Edits to a nanobody designed against a Streptomyces anti-sigma-factor antagonist

Target, an anti-sigma-factor antagonist from Streptomyces: MLTESGGSIEIVAHEHALVIVLSGSFDFSDRNDLDPVWEEAARRQTRAVVVDLAAVDFGDSTLLNWLIAGLRLQQRLERVFVLAGPFHEAVDRLFTVTGLDRAITRTPTRQDALDLSKPTP

Starting nanobody, numbered sequentially along the chain: EVQLVESGGGLVQAGGSLRLSCAASGFTFSSAVMGWYRQAPGKQRVVVASILNSGYTFYPDSVKGRFTISRDNAKNTVYLQMNSLKPEDTAVYYCAKIEFGSSLPGHWGQGTQVTVSS

A model of the two together, with the target as the first chain:
Amino acid sequence: MLTESGGSIEIVAHEHALVIVLSGSFDFSDRNDLDPVWEEAARRQTRAVVVDLAAVDFGDSTLLNWLIAGLRLQQRLERVFVLAGPFHEAVDRLFTVTGLDRAITRTPTRQDALDLSKPTP
Amino acid sequence: EVQLVESGGGLVQAGGSLRLSCAASGFTFSSAVMGWYRQAPGKQRVVVASILNSGYTFYPDSVKGRFTISRDNAKNTVYLQMNSLKPEDTAVYYCAKIEFGSSLPGHWGQGTQVTVSS
Repeated sequence: MLTESGGSIEIVAHEHALVIVLSGSFDFSDRNDLDPVWEEAARRQTRAVVVDLAAVDFGDSTLLNWLIAGLRLQQRLERVFVLAGPFHEAVDRLFTVTGLDRAITRTPTRQDALDLSKPTP
Repeated sequence: EVQLVESGGGLVQAGGSLRLSCAASGFTFSSAVMGWYRQAPGKQRVVVASILNSGYTFYPDSVKGRFTISRDNAKNTVYLQMNSLKPEDTAVYYCAKIEFGSSLPGHWGQGTQVTVSS
């Protein structure tokens, strides 16, 4: 799906996770493209949600609020919630300037996030 | 023009409390991400609290449970309640309007000194 800013949002099902892939930049103009994603994710059967931010090169409070809303939703649904990198410097800065860097689990790659999504014995 | 004016700093004994205020003008306050930063002598300015326009708050471990950021959108004011203060909390505290898309937070106040004596 293309967003108002010209990026994209894709939802990909894996065996143990739903992967939401964002690309491009996200600001206030994209809120109507972002908001429905959590409703769709809530309808899916999964034990984990991964937001892959590796192709995101800009975000602001719109992206941050959307991620926090997602975290709260997945916590209520008792799902694993993980952000996957690598993270562009501008995206890393979102986390460091707000102090968010320890609020949501982040992994260096999508595969690392998928590994965290697997059931433990 | 963005203006941020901090107040409420001072000298306090360890274990004490202070409440900082920041009066904001020149921008749409309710849409802004706001933060408090501090800078001890010879150190870099670091975030100690932030609050999103949604009201969600974040704290580093060094102050979590002791510091509380809040906002009053009707008064265009952001606050920092600091409890259980320690000598290592001694610093100049800055209110900031956090902007994304640059290497620094966008705008700062002049700062207010907080000194915690043992």

All structures were computed, and each outcome came from comparing predicted interfaces rather than from measurement.

Variant 1. Carrying L52→R, the binder formed a weaker predicted interaction than the baseline (the best design so far, initially the starting one). In CDR2, L52 had rested against target L64, N65 and I68, whereas the arginine variant could not be placed reliably. A long, charged side chain probably suited this largely nonpolar helical patch poorly.

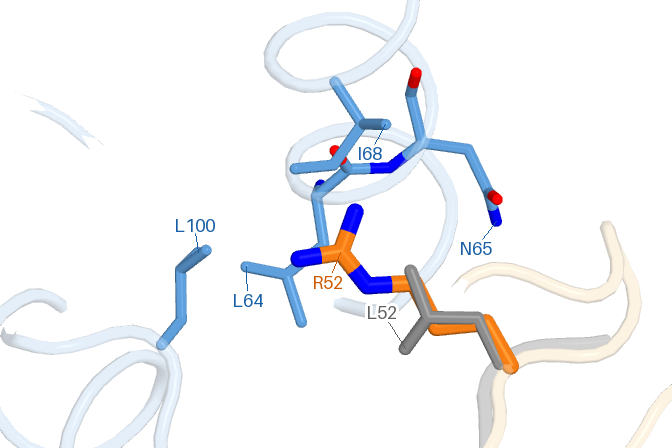
L52→R laid onto the earlier pose, with the old side chain gray, the new one orange and target L64, N65, I68 and L100 blue. Here and below, any dashes link polar atoms that lie close in one sampled model; some don't hold up in repeat predictions, and the text doesn't count them.

Variant 2. The V33→A + Y56→R variant seemed, in the prediction, to bind less strongly than the baseline. V33 in CDR1 had grazed target S61 and T98, and Y56 in CDR2 had packed against target I68 and R72. No dependable pose emerged. Repulsion from target R72 was plausible, but neither edit was tested alone.

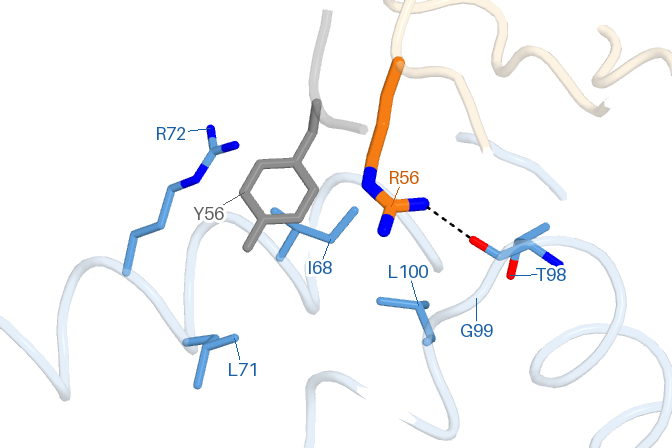
Y56→R with target I68, L71, R72 and T98 to L100.

Variant 3. Relative to the baseline, N53→Y + F100→W + P105→Y made the modelled interaction weaker. N53 in CDR2 had hydrogen-bonded to target N65. In CDR3, F100 had nestled among target D60, S61, L64, L94, V97 and T98, while P105 had brushed target R93. The new pose was uncertain; three larger side chains may have crowded the interface.

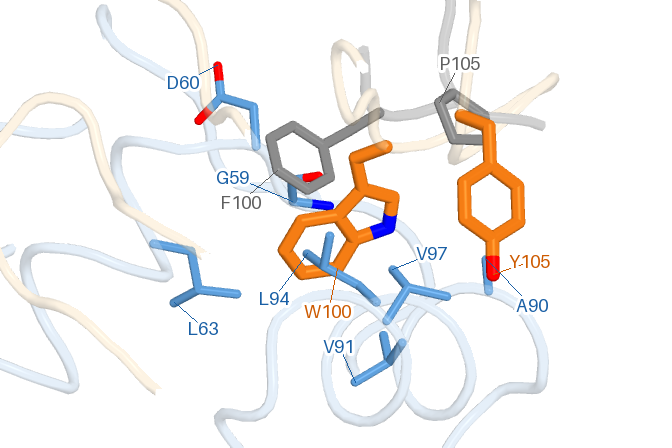
F100→W + P105→Y with target G59, D60, L63, A90, V91, L94 and V97.

Variant 4. N53→D was predicted to leave the binder better able to bind, and it entered the baseline. Aspartate kept the hydrogen bond to target N65, while binder S102 lost its backbone bond to target R93. These contacts did not explain the gain.

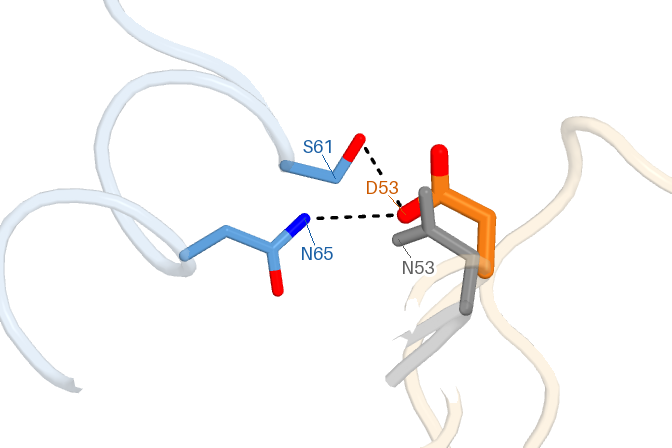
N53→D with target S61 and N65.

Variant 5. Carrying F58→Y + F100→H + G106→F, the binder formed a stronger computed interaction and became the baseline. Binder position 58, in CDR2, moved from target I68 and L100 to V97, T98 and G99. H100 kept target D60 and L94, trading L64, V97 and T98 for target F58 and S61. In CDR3, F106 covered target R93 and V97, where glycine had made no lasting contact. Binder S50 switched its hydrogen bond from the backbone of target T98 to that of V97, displacing framework Y37. The added ring may have helped, although no edit was isolated.

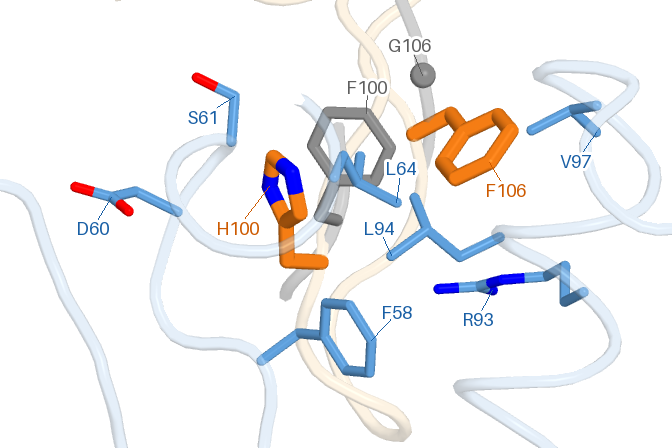
F100→H + G106→F with target F58, D60, S61, L64, R93, L94 and V97.

Variant 6. The L52→N variant appeared in the model to bind far less strongly than the baseline. Leucine had leaned on target T98; asparagine only skimmed target T96 and V97, in a different pose. Together with variant 1, this suggested that position 52 needed a nonpolar side chain.

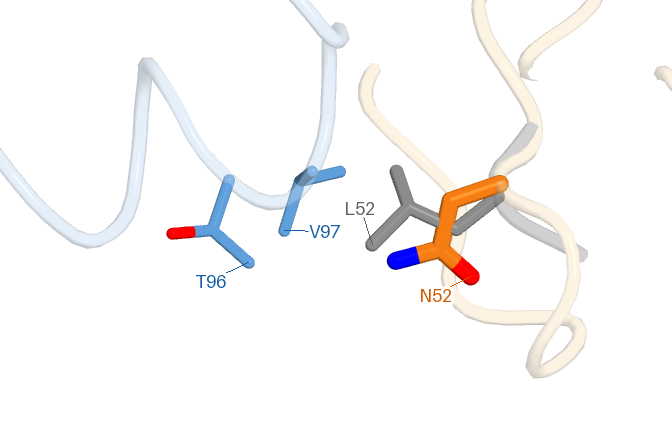
L52→N with target T96 and V97, the old binder laid onto the new pose.

Variant 7. Relative to the baseline, I98→V + H100→F + P105→G made the predicted interaction far weaker. Within CDR3, position 98 lost target V97, position 100 lost target F58, and position 105 had no stable contact before or after. Binder F106 also left target R93, and Y37 and S50 reverted to their original hydrogen bonds. This variant alone could not separate the three effects.

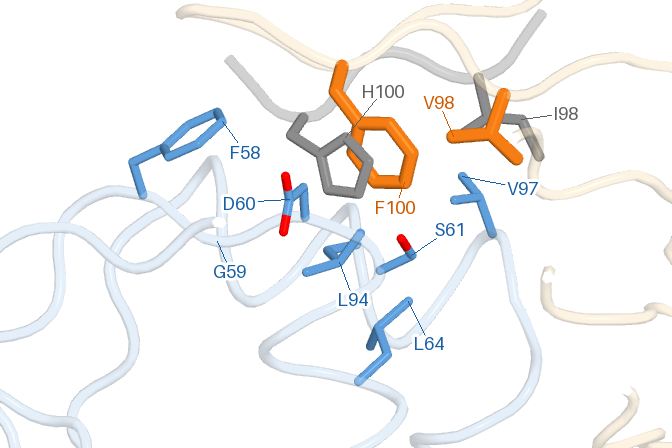
I98→V + H100→F with target F58 to S61, L64, L94 and V97.

Variant 8. P105→G alone was expected to leave the binder far less able to bind than the baseline. Proline had made no persistent target contact, yet the glycine variant lacked a reliable pose. The rigid proline may have held CDR3 in shape, which could also account for variant 7.

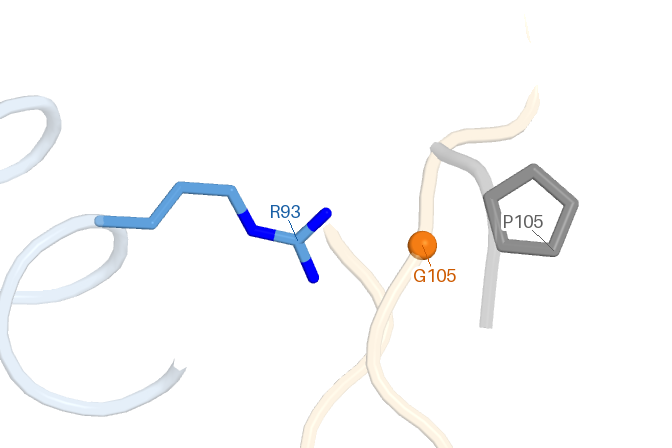
P105→G with target R93, the variant laid onto the earlier pose.

Variant 9. Carrying S31→N + H100→F, the binder formed a stronger modelled interaction than the baseline, and both edits were kept. Position 31 in CDR1 touched target S61 only lightly with either residue. F100 retained target F58, D60, S61 and L94 and added G59 and L64, while binder P105 reached target R93. Fuller nonpolar packing was a plausible cause, though N31 may have contributed.

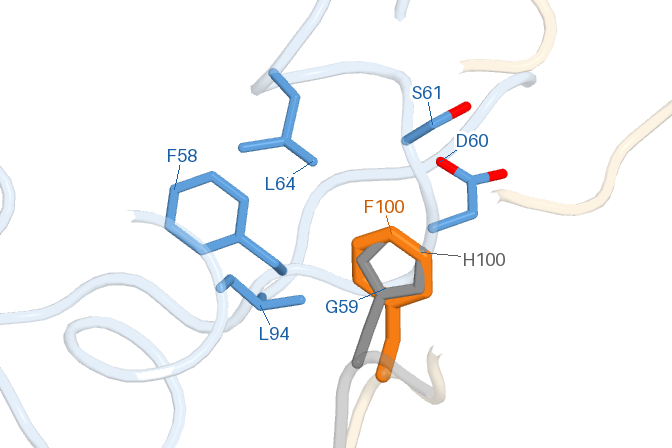
H100→F with target F58 to S61, L64 and L94.

Variant 10. The D53→N variant seemed, as modelled, to bind far less strongly than the baseline. Aspartate had by now hydrogen-bonded to both target S61 and N65, but asparagine held only N65. The pose shifted, and binder Y37 and Y58 stopped packing against target V97 and T98, respectively. A carboxylate, with two accepting oxygens, probably bridged the polar pair better than an amide.

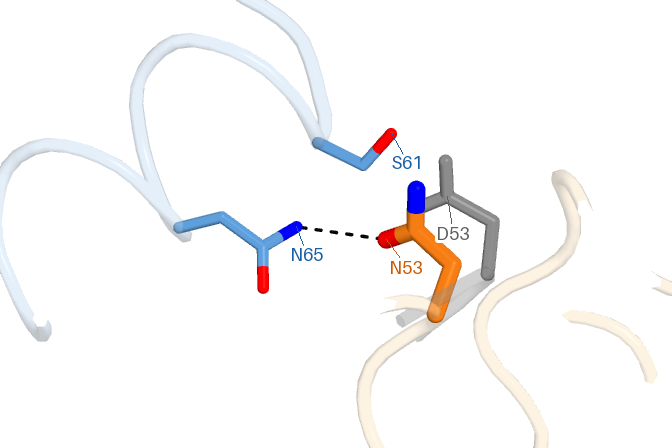
D53→N with target S61 and N65.

Variant 11. Relative to the baseline, D53→P made the computed interaction far weaker. Proline lay against target S61 and N65, but its side chain could hydrogen-bond to neither. New backbone bonds to that pair from binder N31 and S54 apparently did not compensate, and binder Y37 and F106 lost their packing against target V97.

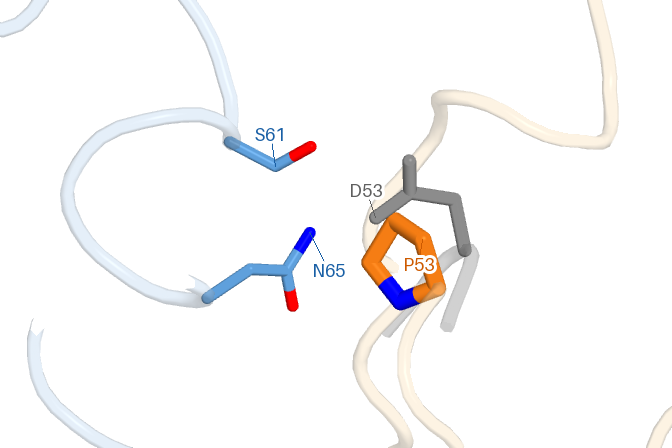
D53→P with target S61 and N65.

Variant 12. Y56→I + F100→H was predicted to leave the binder far less able to bind than the baseline. Y56 had contacted target I68, and F100 had filled the site between target F58 to S61, L64 and L94. No trustworthy pose remained. Either ring's removal could have mattered, although histidine had been tolerated in variant 5.

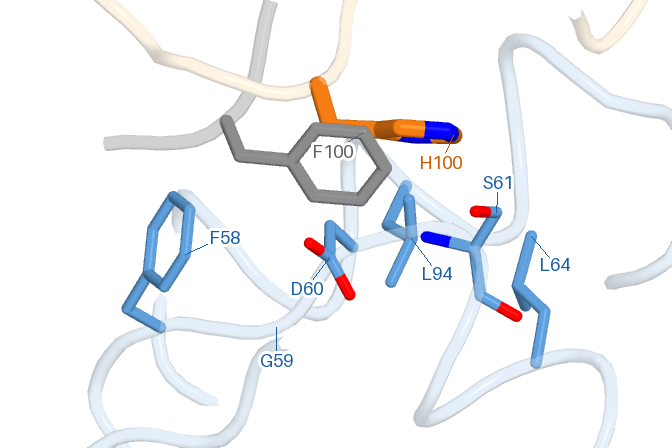
F100→H with target F58 to S61, L64 and L94.

Variant 13. Carrying Y58→R + F106→L, the binder formed a far weaker predicted interaction than the baseline. Binder Y58 had covered target V97 to G99, and F106 had covered target R93 and V97. The variant could not be positioned with confidence, perhaps because two aromatic faces around target V97 were removed at once.

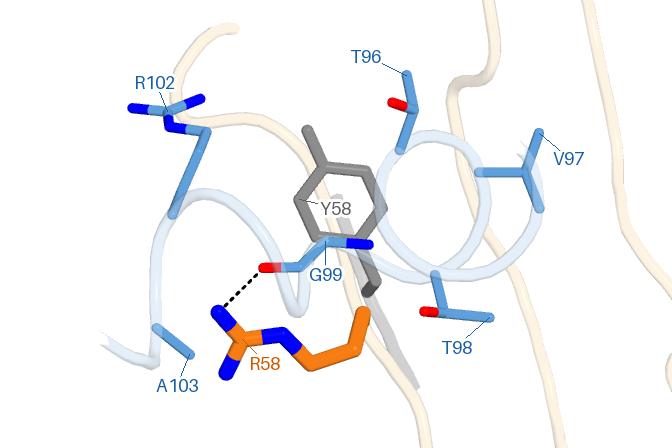
Y58→R with target T96 to G99, R102 and A103.

Variant 14. The F100→Y variant appeared, by computation, to bind less strongly than the baseline. Tyrosine kept most of the ring's contacts and gained a hydrogen bond to the backbone of target S61, but lost target L64. The bond probably did not repay the lost packing and the cost of burying a hydroxyl.

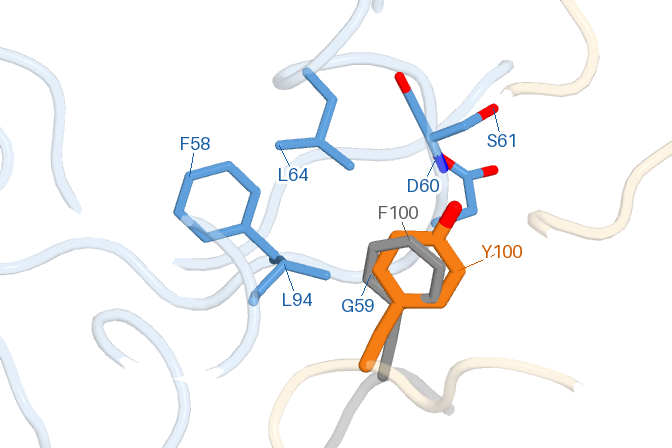
F100→Y with target F58 to S61, L64 and L94.

Variant 15. Relative to the baseline, I98→V made the predicted interaction stronger, and it was carried forward. Both side chains packed against target V97. Binder S50 gained packing there too, Y56 bonded to the backbone of target T98, and the L104 backbone bonded to target R93, which binder P105 released. The shorter side chain may have let its neighbours settle, here with the proline that variant 7 had lacked.

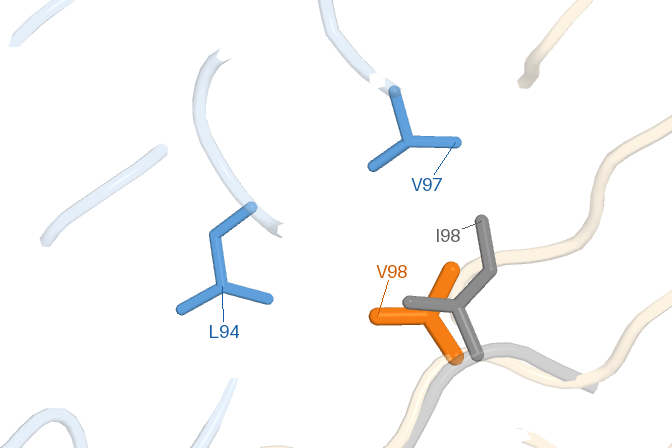
I98→V with target L94 and V97.

Variant 16. S54→K + E99→R + F106→L was expected to leave the binder far less able to bind than the baseline. In CDR2, K54 merely rested against target N65, to which serine had hydrogen-bonded. In CDR3, R99 lost glutamate's faint contact with target L94, and L106 held neither target R93 nor V97. The lost bond, lost ring and added positive charge could each have contributed.

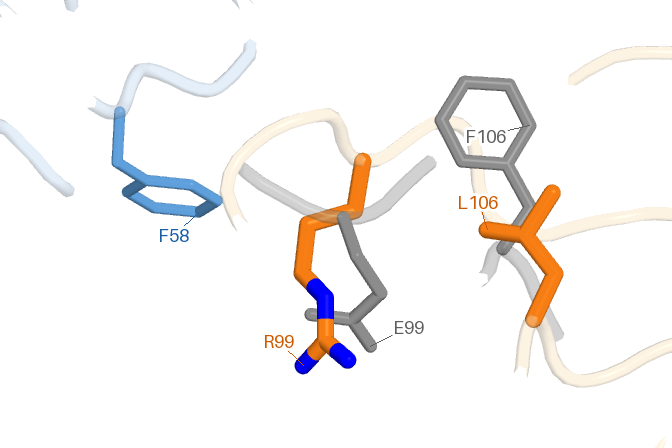
E99→R + F106→L with target F58, the old binder laid onto the new pose.

Variant 17. Carrying Y58→R alone, the binder formed a far weaker modelled interaction than the baseline. Tyrosine had lain over target T98 and G99, and with arginine no reliable pose was found. This surface seemed to prefer a flat ring to a flexible, charged chain, which may have sufficed to explain variant 13.

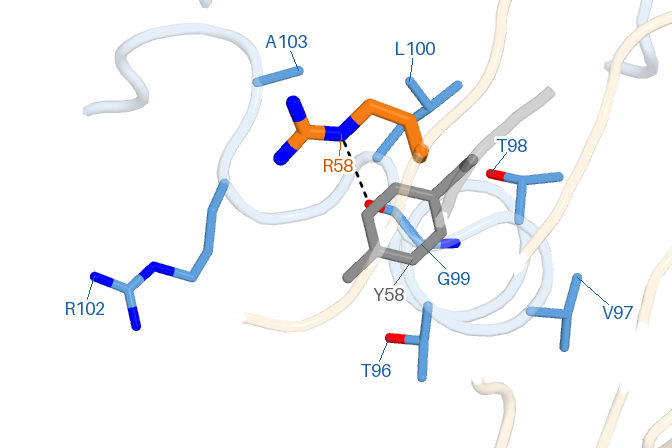
Y58→R with target T96 to L100, R102 and A103.

Variant 18. The V98→F + F106→Y variant seemed, in the prediction, to bind far less strongly than the baseline. F98 still met target V97, but Y106 only grazed target R93, L94 and V97, and binder Y56 lost its bond to target T98. Extra bulk at either position may have loosened the fit.

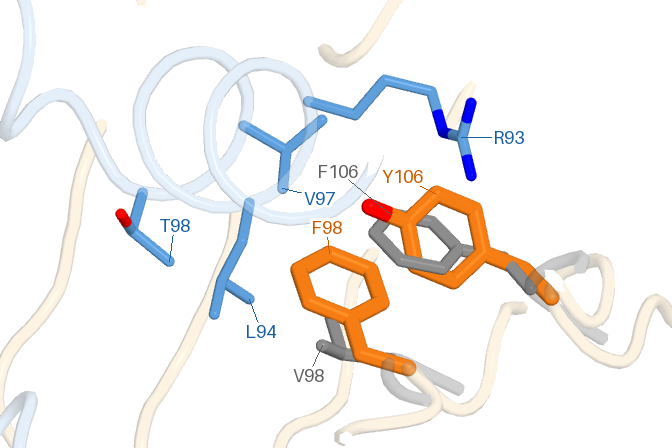
V98→F + F106→Y with target R93, L94, V97 and T98.

Variant 19. Relative to the baseline, F100→W made the computed interaction far weaker. Tryptophan reached additional nonpolar target residues (V56, L63, L67 and V91) but left D60 and S61. Binder S50 lost its packing against target V97, and binder L104 its bond to target R93. Accommodating the larger ring probably disturbed the surrounding interface.

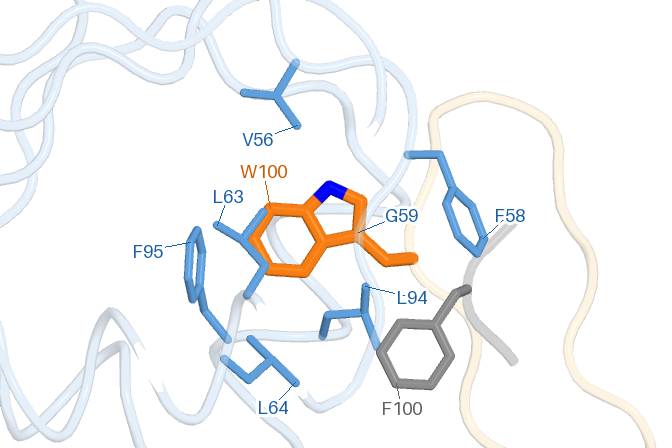
F100→W with target V56, F58, G59, L63, L64, L94 and F95.

The best design was variant 15, which carried S31→N + N53→D + F58→Y + I98→V + G106→F. Its interface was modelled with confidence, and it was predicted to bind far better than the starting nanobody.

Final sequence: EVQLVESGGGLVQAGGSLRLSCAASGFTFSNAVMGWYRQAPGKQRVVVASILDSGYTYYPDSVKGRFTISRDNAKNTVYLQMNSLKPEDTAVYYCAKVEFGSSLPFHWGQGTQVTVSS

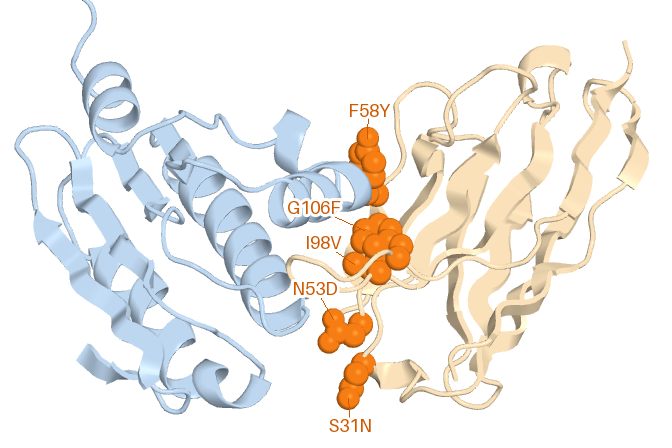
The final complex, with the target pale blue, the binder pale orange and side chains that differ from the start as orange spheres.

Overall, the predictions favored a binder that filled the site between target F58 to S61, L64 and L94 with phenylalanine at position 100, rather than tyrosine or tryptophan; histidine gave mixed results, always alongside other edits. They favored surrounding target V97 with framework Y37 and V47, CDR2 S50, a compact valine at 98 and, probably, phenylalanine at 106. Aromatic rings at binder 56 and 58 covered target I68, T98 and G99. The preferred polar contacts were aspartate at 53 bridging target S61 and N65, serine at 54 bonding to target N65, and the binder's L104 backbone bonding to target R93. Binder L52 and P105 appeared worth keeping despite little direct contact in the final complex. The predictions disfavored polar or charged residues at 52, asparagine or proline at 53, arginine at 58, glycine at 105, and added bulk at 98 and 106 together.